# A minibinder against a Haloarcula DUF7344 protein

The target was the DUF7344 domain-containing protein from Haloarcula sp. Atlit-7R: MTNRSAFPELSDTEYHSLLSSKRRRATLVALADQEHPVDLTDLAVAVGAHETNTPASEVAVDDLVVLSLHHHHLPKMNDLGVLDYDPKTKRVR

The starting design was an 89-residue minibinder: MERLRRLKREVVRLMLSDLPPEEIARRLQRIYRELIRLLDELRGIPPSSPEEQEEYDEDIREINKAFTIIRRWMALYRRYRRRRRRRRQ

The site was mostly helical. The target offered a hydrophobic strip of Tyr15, Leu19, Leu28, Val29, Ala32 and Val82, bordered by the charges of Asp12, Lys22, Arg25 and Asp33 and by a loop near its N-terminus. The binder's first helix lay around target Val29, the start of its second approached Leu19, and its third ran across the site from Asp33 to Asp12.

All structures and outcomes described here are a model's predictions, plausible but unverified by experiment.

## The first helix and its neighbours

The first mutant changed binder Lys8 to Arg and Met15 to Arg. Lys8 had formed a salt bridge with target Asp33, while Met15 had lain against Arg25, Leu28 and Val29, its backbone hydrogen-bonded to Arg25. The call on predicted binding: worse. The binder could not be placed reliably, so any explanation is a guess, but an arginine would plausibly sit badly between hydrophobic side chains and another positive charge.

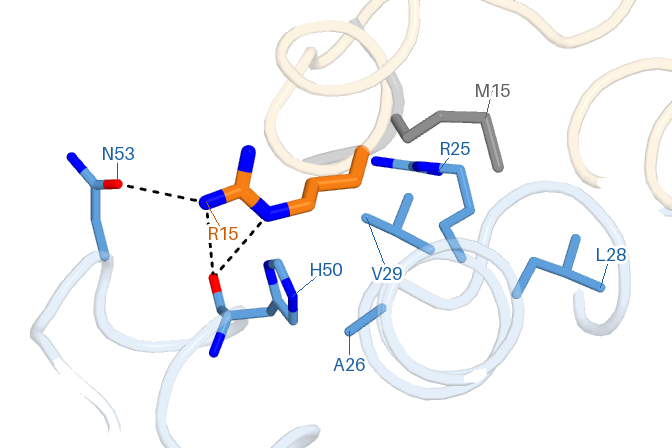
Binder Met15 to Arg, with the old side chain gray, the new one orange, and target residues including Arg25, Leu28 and Val29 blue. The close-ups each come from a single predicted structure, whose polar contacts are dashed; the discussion ignores those that don't recur across predictions.

Again from the starting design, binder Val12 went to Trp and Met15 to Gln. Both had rested on target Val29. When it came to this pair, predicted binding got worse, and no dependable arrangement emerged. Tryptophan may have been too bulky, or glutamine too polar, for that patch.

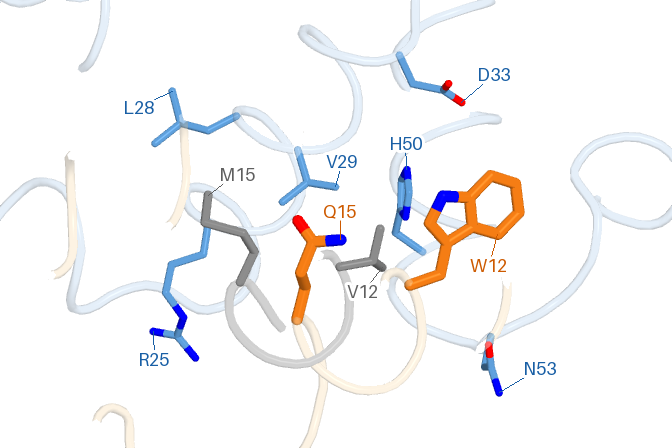
Binder Met15 to Gln and Val12 to Trp, near target Arg25, Leu28, Val29 and Asp33.

Binder Leu16 to Val was paired with Glu22 to Gly. The leucine had touched target Ala26 and His50, whereas the glutamate only grazed His16. This was predicted to be a worse binder, and the starting design stayed. Its placement was too uncertain to read contacts from, though both substitutions could have destabilized their helices.

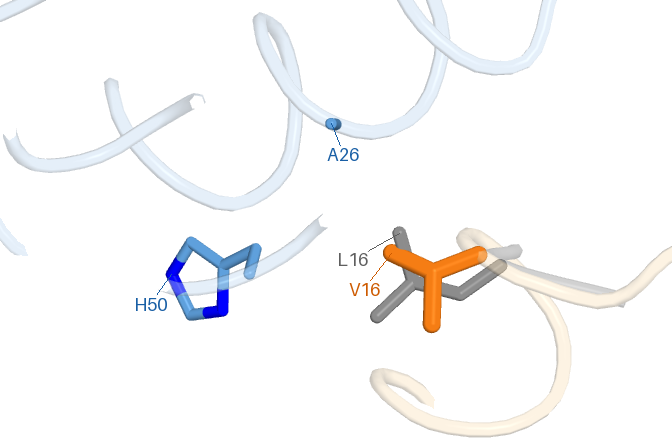
Binder Leu16 to Val, beside target Ala26 and His50.

## The hydrophobic strip and its borders

Next came binder Ile24 to Arg and Leu76 to Ile. Ile24 had leaned on target Arg25, and Leu76 on Leu80 and Val82. The predicted verdict: far better, making this the best design so far.

Ile76 kept target Val82 and now reached Leu18 and Leu19. Arg24 stayed against target Arg25 despite their like charges, and the salt bridges from binder Asp18 to target Lys22 and from binder Lys65 to target Asp33 disappeared. A better fit of the branched isoleucine in the strip may have outweighed those costs, although the two substitutions were not separated.

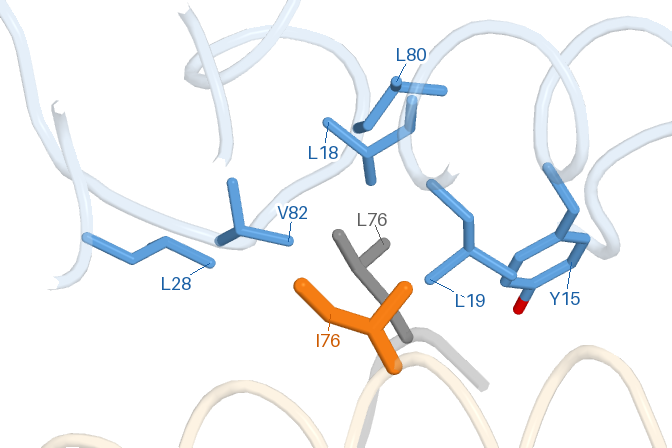
Binder Leu76 to Ile, among target Tyr15, Leu18, Leu19, Leu28, Leu80 and Val82.

On that background, binder Leu16 went to Met and Arg83 to Ala. Leu16 had contacted target Lys22, Ala26 and His50; Arg83 had bonded to the backbone of target Leu10 and paired with Asp12. Here, modelled binding got better, and both substitutions were carried forward.

Met16 lay on target Lys22 and Ala26, its backbone hydrogen-bonded to Arg25, while Ala83 touched Glu9. Binder Pro21, Arg72 and Ile76 gained contacts with target Tyr15, Leu31 and Leu28, respectively. The flexible methionine, the small alanine or both may have let the helices settle onto the strip.

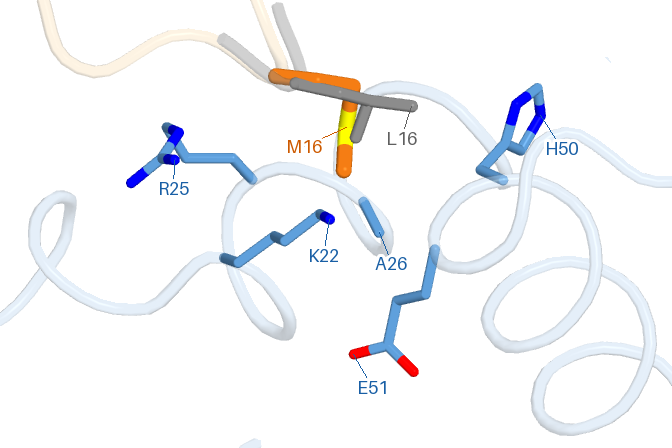
Binder Leu16 to Met, with target Lys22, Arg25, Ala26, His50 and Glu51.

## The target's N-terminal loop

Binder Arg79 to Gln came with Arg84 to Met. Arg79 had stretched along target Phe7, Glu9 and Leu10, hydrogen-bonding to the backbone at Pro8, Leu10 and Leu80, and Arg84 had paired with Asp12. The mutant was predicted to bind less well and was dropped. Gln79 left the loop for target Tyr15, and Met84 touched Asp12 without a salt bridge. Glutamine was presumably too short to span the same backbone groups.

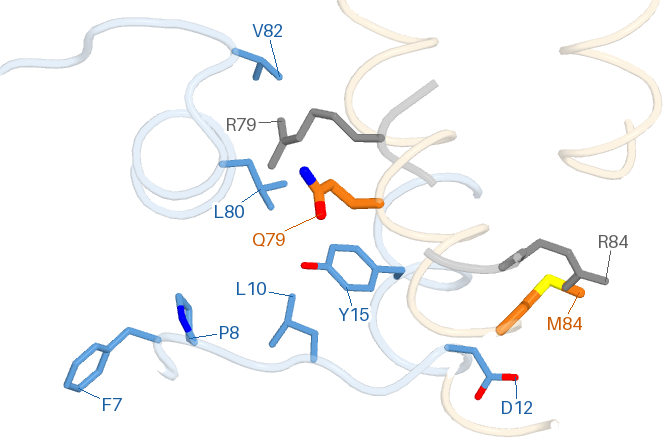
Binder Arg79 to Gln and Arg84 to Met, near target Phe7, Pro8, Leu10, Asp12, Tyr15 and Leu80.

Nearby, binder Arg82 went to Trp and Ala83 to Lys. Arg82 had only brushed target Phe7 and Glu9, and Ala83 had sat against Glu9. The computed call: worse. Trp82 found no lasting partner, while Lys83 reached target Tyr15 and the Leu10 backbone, and binder Pro21 lost Tyr15. Like the original arginine, a long residue at 83 may have hindered seating elsewhere.

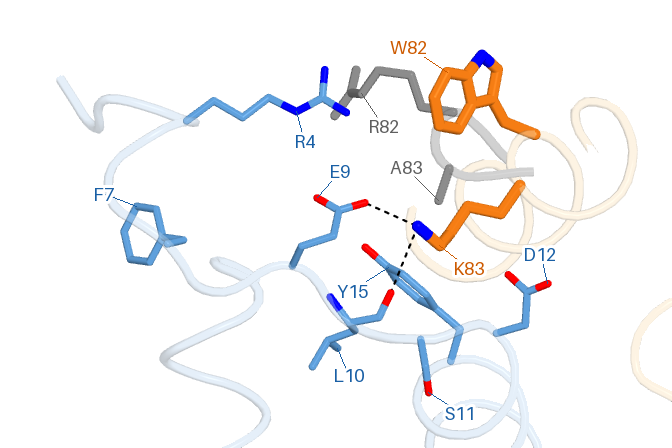
Binder Ala83 to Lys and Arg82 to Trp, near target Phe7, Glu9, Leu10 and Tyr15.

Another mutant took the same loosely engaged binder Arg82 to His, and Arg87, which had paired with target Asp12, to Glu. With these two, predicted binding stayed about where it was, and neither was kept. His82 rested on target Glu9, and Glu87 put a like charge near Asp12. That this was tolerated suggests the outlying salt bridge contributed little.

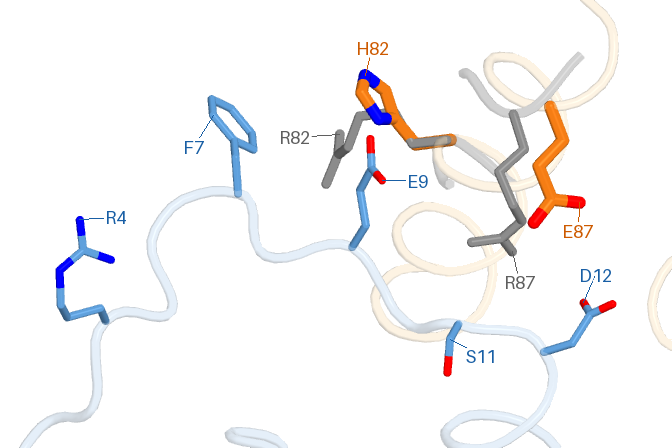
Binder Arg82 to His and Arg87 to Glu, near target Phe7, Glu9 and Asp12.

## Around target Tyr15 and Arg25

Binder Met15 to Val was combined with Pro21 to Val. Met15 had covered target Leu28 and Val29, and Pro21 had met Tyr15. The result was expected to bind far worse. Val15 kept target Val29 and the backbone bond to Arg25 but lost Leu28, Val21 moved to Leu19, and binder Arg79 lost hydrogen bonds to the target's loop. Shorter reach at 15, or an altered start to the second helix, may have unsettled the wider interface.

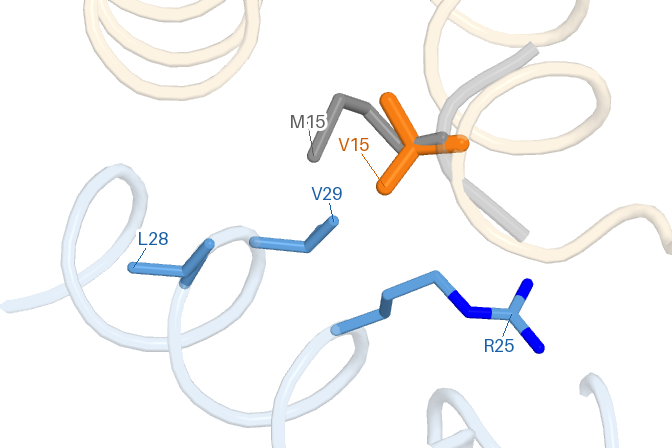
Binder Met15 to Val, against target Arg25, Leu28 and Val29.

Then binder Lys65 went to Gln and Trp73 to Tyr. The lysine had lain against target Asp33, the tryptophan against Leu19. The prediction: better, and this became the best design so far.

Tyr73 retained target Leu19 while both contacting and hydrogen-bonding to Tyr15, which also gained a hydrogen bond from binder Arg24. Gln65 scarcely reached the target. A ring with a hydroxyl seems well suited to this partly polar spot, though the glutamine may have contributed too.

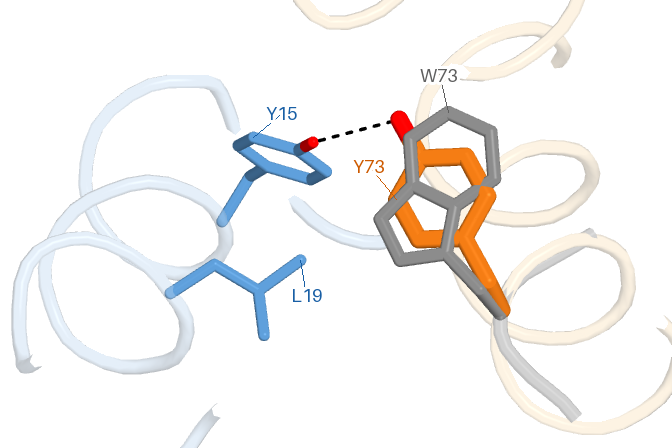
Binder Trp73 to Tyr, beside target Tyr15 and Leu19.

From there, binder Gln65 to Lys and Ile76 to Leu restored two starting residues. Gln65 had skimmed target Ala32 and Asp33, and Ile76 had nestled among Tyr15, Leu18 and Val82. For this pair, modelled binding got far worse. Lys65 regained its salt bridge to target Asp33, but Leu76 held only Val82, and binder Pro21 and Arg24 let go of Tyr15. Together with the earlier change in the opposite direction, this points to side-chain shape at 76, although neither mutant isolated it.

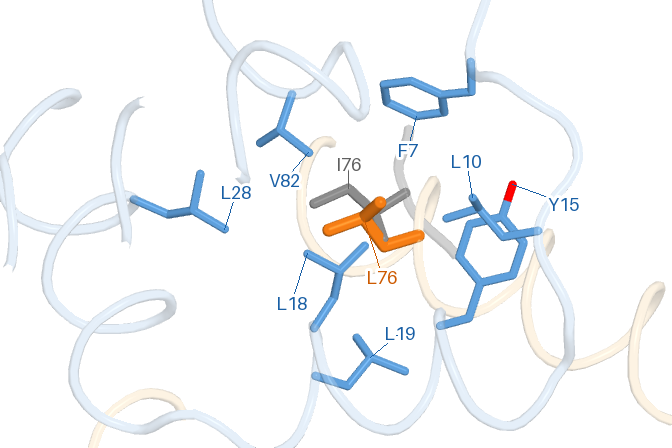
Binder Ile76 to Leu, with target residues including Tyr15, Leu18, Leu19 and Val82.

Binder Met16 to Tyr accompanied Arg84 to Tyr. Met16 had lain over target Lys22 and Ala26 with a backbone bond to Arg25, and Arg84 had paired with Asp12. This was expected to be a much poorer binder. Tyr16 added a hydrogen bond to target His50 but lost the one to Arg25, while Tyr84 merely touched Asp12. Binder Arg79 and Arg82 also came off target Glu9, so the rigid rings may have disturbed the overall fit.

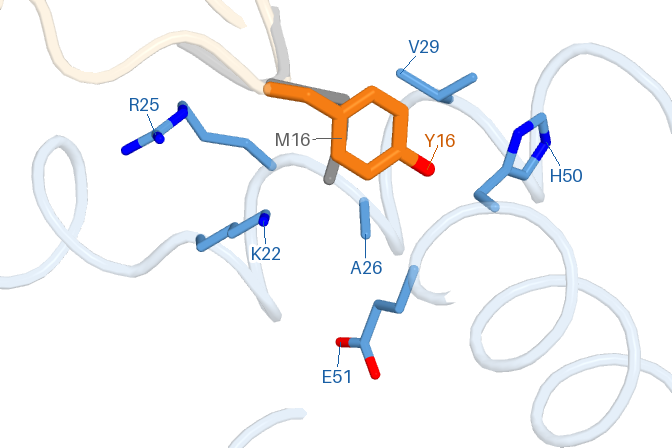
Binder Met16 to Tyr, near target Lys22, Arg25, Ala26 and His50.

## The polar rim and the Leu28 patch

Binder Arg82 went to Leu and Arg84 to Asn. In the best design so far, Arg82 had bonded to the backbone of target Phe7 and touched Glu9, with Arg84 bridging to Asp12. The call on predicted binding: no real difference, so the arginines stayed. Leu82 still touched target Glu9, and Asn84 hardly reached Asp12. That salt bridge thus looked dispensable, casting more suspicion on Gln79 and Tyr16 in the earlier mutants that changed position 84.

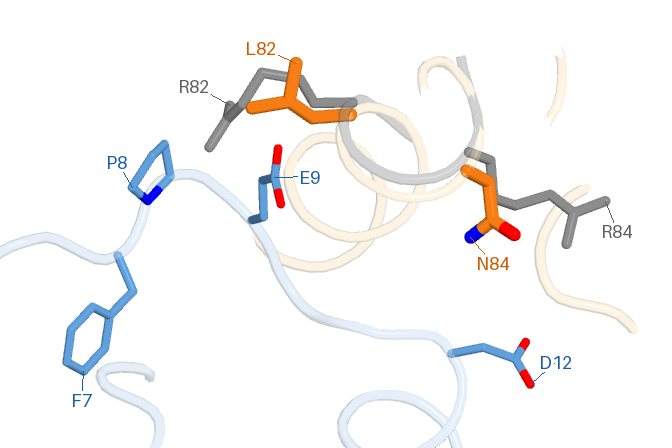
Binder Arg82 to Leu and Arg84 to Asn, with target Phe7, Pro8, Glu9 and Asp12.

Binder Asp18 to Gln was tried with Arg72 to Met. Asp18 had been just within reach of target Arg25, and Arg72 had rested on Leu31. As for predicted binding, it hardly moved, and the pair was not adopted. Gln18 remained peripheral, while Met72 switched to target Leu28, perhaps an even trade of hydrophobic contacts.

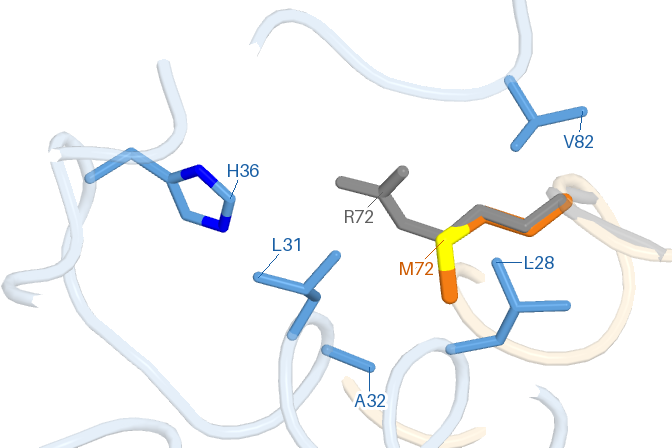
Binder Arg72 to Met, near target Leu28, Leu31 and Ala32.

Binder Met15 to Gln then reappeared, with Arg82 to Thr. Met15 had engaged target Arg25, Leu28 and Val29, and Arg82 had engaged Phe7 and Glu9. The mutant was expected to bind worse. Gln15 retained only target Val29, and Thr82 only Glu9. Since position 82 had tolerated histidine and leucine, a polar amide on the hydrophobic patch was the likelier cause.

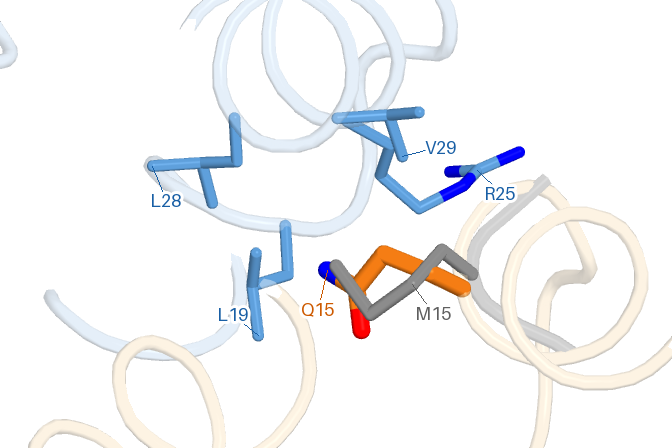
Binder Met15 to Gln, with target Leu19, Arg25, Leu28 and Val29.

## Across the binding face and beyond its edges

On the binder's third helix, Thr68 went to Ile and Tyr80 to Arg. Thr68 had touched target Ala32, and Tyr80 had lain across Asp12 and Tyr15. The computed verdict: far worse. Ile68 still met target Ala32, but Arg80 made only glancing contact with Tyr15. The binder shifted, losing hydrogen bonds to target Tyr15 and from its own Met16 to Arg25. The ring at 80 may have braced the whole arrangement.

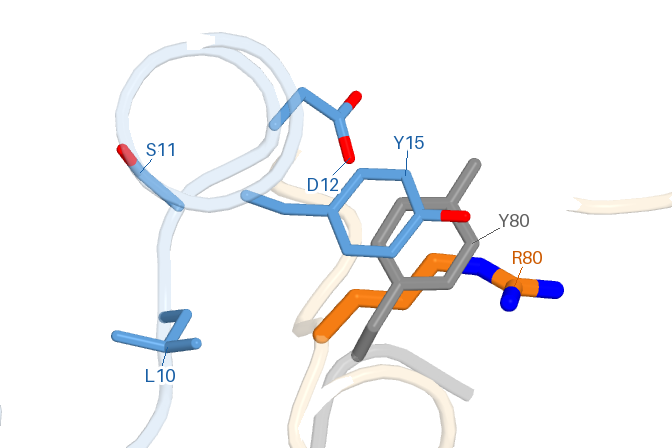
Binder Tyr80 to Arg, beside target Leu10, Ser11, Asp12 and Tyr15.

Binder Ile31 to Val and Asp57 to Asn changed residues that had made no persistent contact with the target. In this case, modelled binding stayed much as it was, and neither was retained. The new side chains also stayed clear of the target, and such conservative changes presumably left the fold intact.

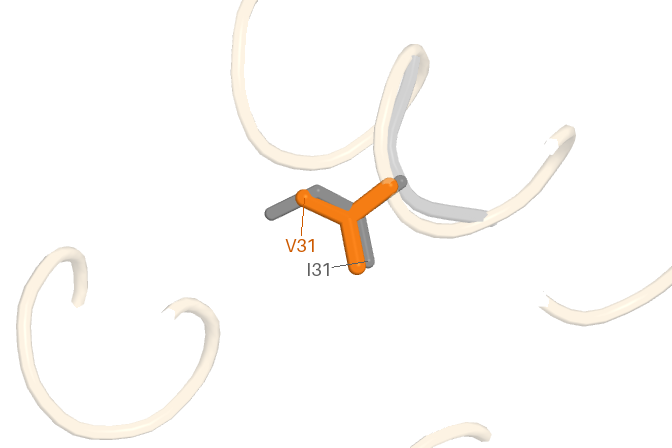
Binder Ile31 to Val, with no target residue near enough to be drawn.

Binder Met16 to Gln came with Tyr73 to Ser. Met16 had contacted target Lys22, Arg25 and Ala26, while Tyr73 had engaged Tyr15 and Leu19. This was predicted to be a far weaker binder. No trustworthy placement emerged, so contacts cannot explain it, but both substitutions removed nonpolar surface from the binding face.

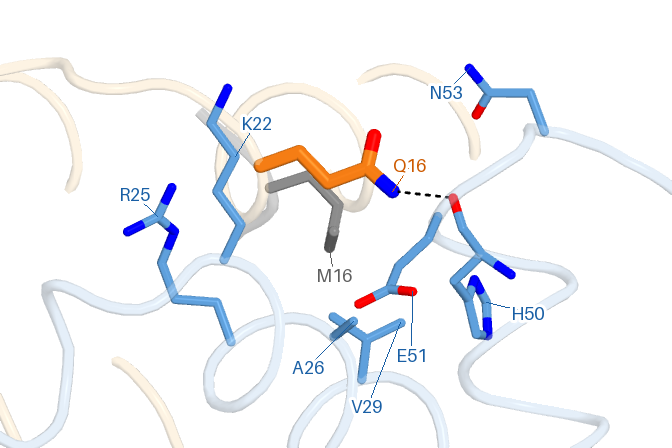
Binder Met16 to Gln, near target Lys22, Arg25, Ala26 and His50.

Binder Ser17 went to Glu and Arg82 to Asn. Ser17 had grazed target Arg25, and Arg82 had held the Phe7 backbone and touched Glu9. The prediction: about the same, leaving the best design so far unchanged. Glu17 remained at the fringe of target Arg25, and Asn82 at that of Glu9. Binder Arg24 lost its hydrogen bond to target Tyr15, suggesting that this bond, too, was not essential.

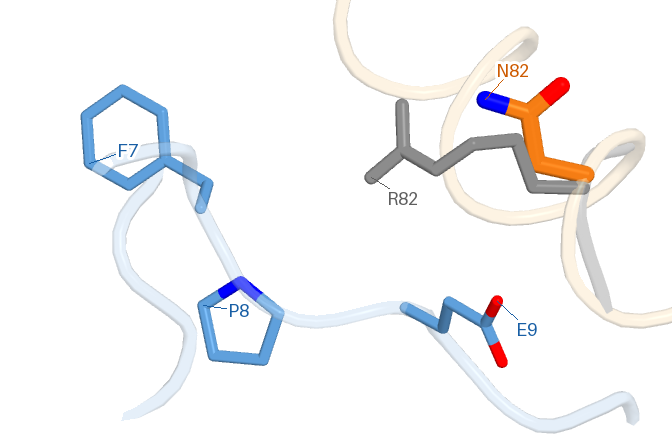
Binder Arg82 to Asn, beside target Phe7, Pro8 and Glu9.

## The interface as a whole

The best design overall carried Leu16 to Met, Ile24 to Arg, Lys65 to Gln, Trp73 to Tyr, Leu76 to Ile and Arg83 to Ala. It was predicted to bind far better than the start, with a confidently modelled interface.

Its sequence was: MERLRRLKREVVRLMMSDLPPEERARRLQRIYRELIRLLDELRGIPPSSPEEQEEYDEDIREINQAFTIIRRYMAIYRRYRRARRRRRQ

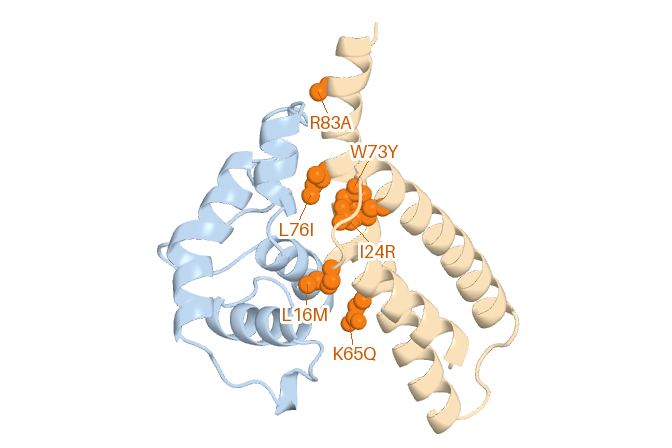
The final complex, with the target pale blue, the binder pale orange and side chains that differ from the start as orange spheres.

The predictions favored a binder that fitted the hydrophobic strip closely and surrounded target Tyr15, though paired substitutions make each assignment an inference. On the first helix, that meant flexible, nonpolar methionines at 15, over target Leu28 and Val29, and at 16, over Lys22 and Ala26. On the third, it meant a hydrogen-bonding tyrosine at 73, isoleucine rather than leucine at 76, and an aromatic ring at 80. A long arginine at 79 tied down the target's loop backbone, with a small residue nearby at 83. Binder Val12, Pro21 and Ile69 supplied further nonpolar contact.

The predictions disfavored polar or short side chains at binder positions 15 and 16, a bulky ring at 16, loss of the rings at 73 and 80, a shorter residue at 79 and a long one at 83. Positions 17, 18, 72, 82, 84 and 87 each tolerated some change, and salt bridges at the rim appeared to be worth less than a close fit at the centre.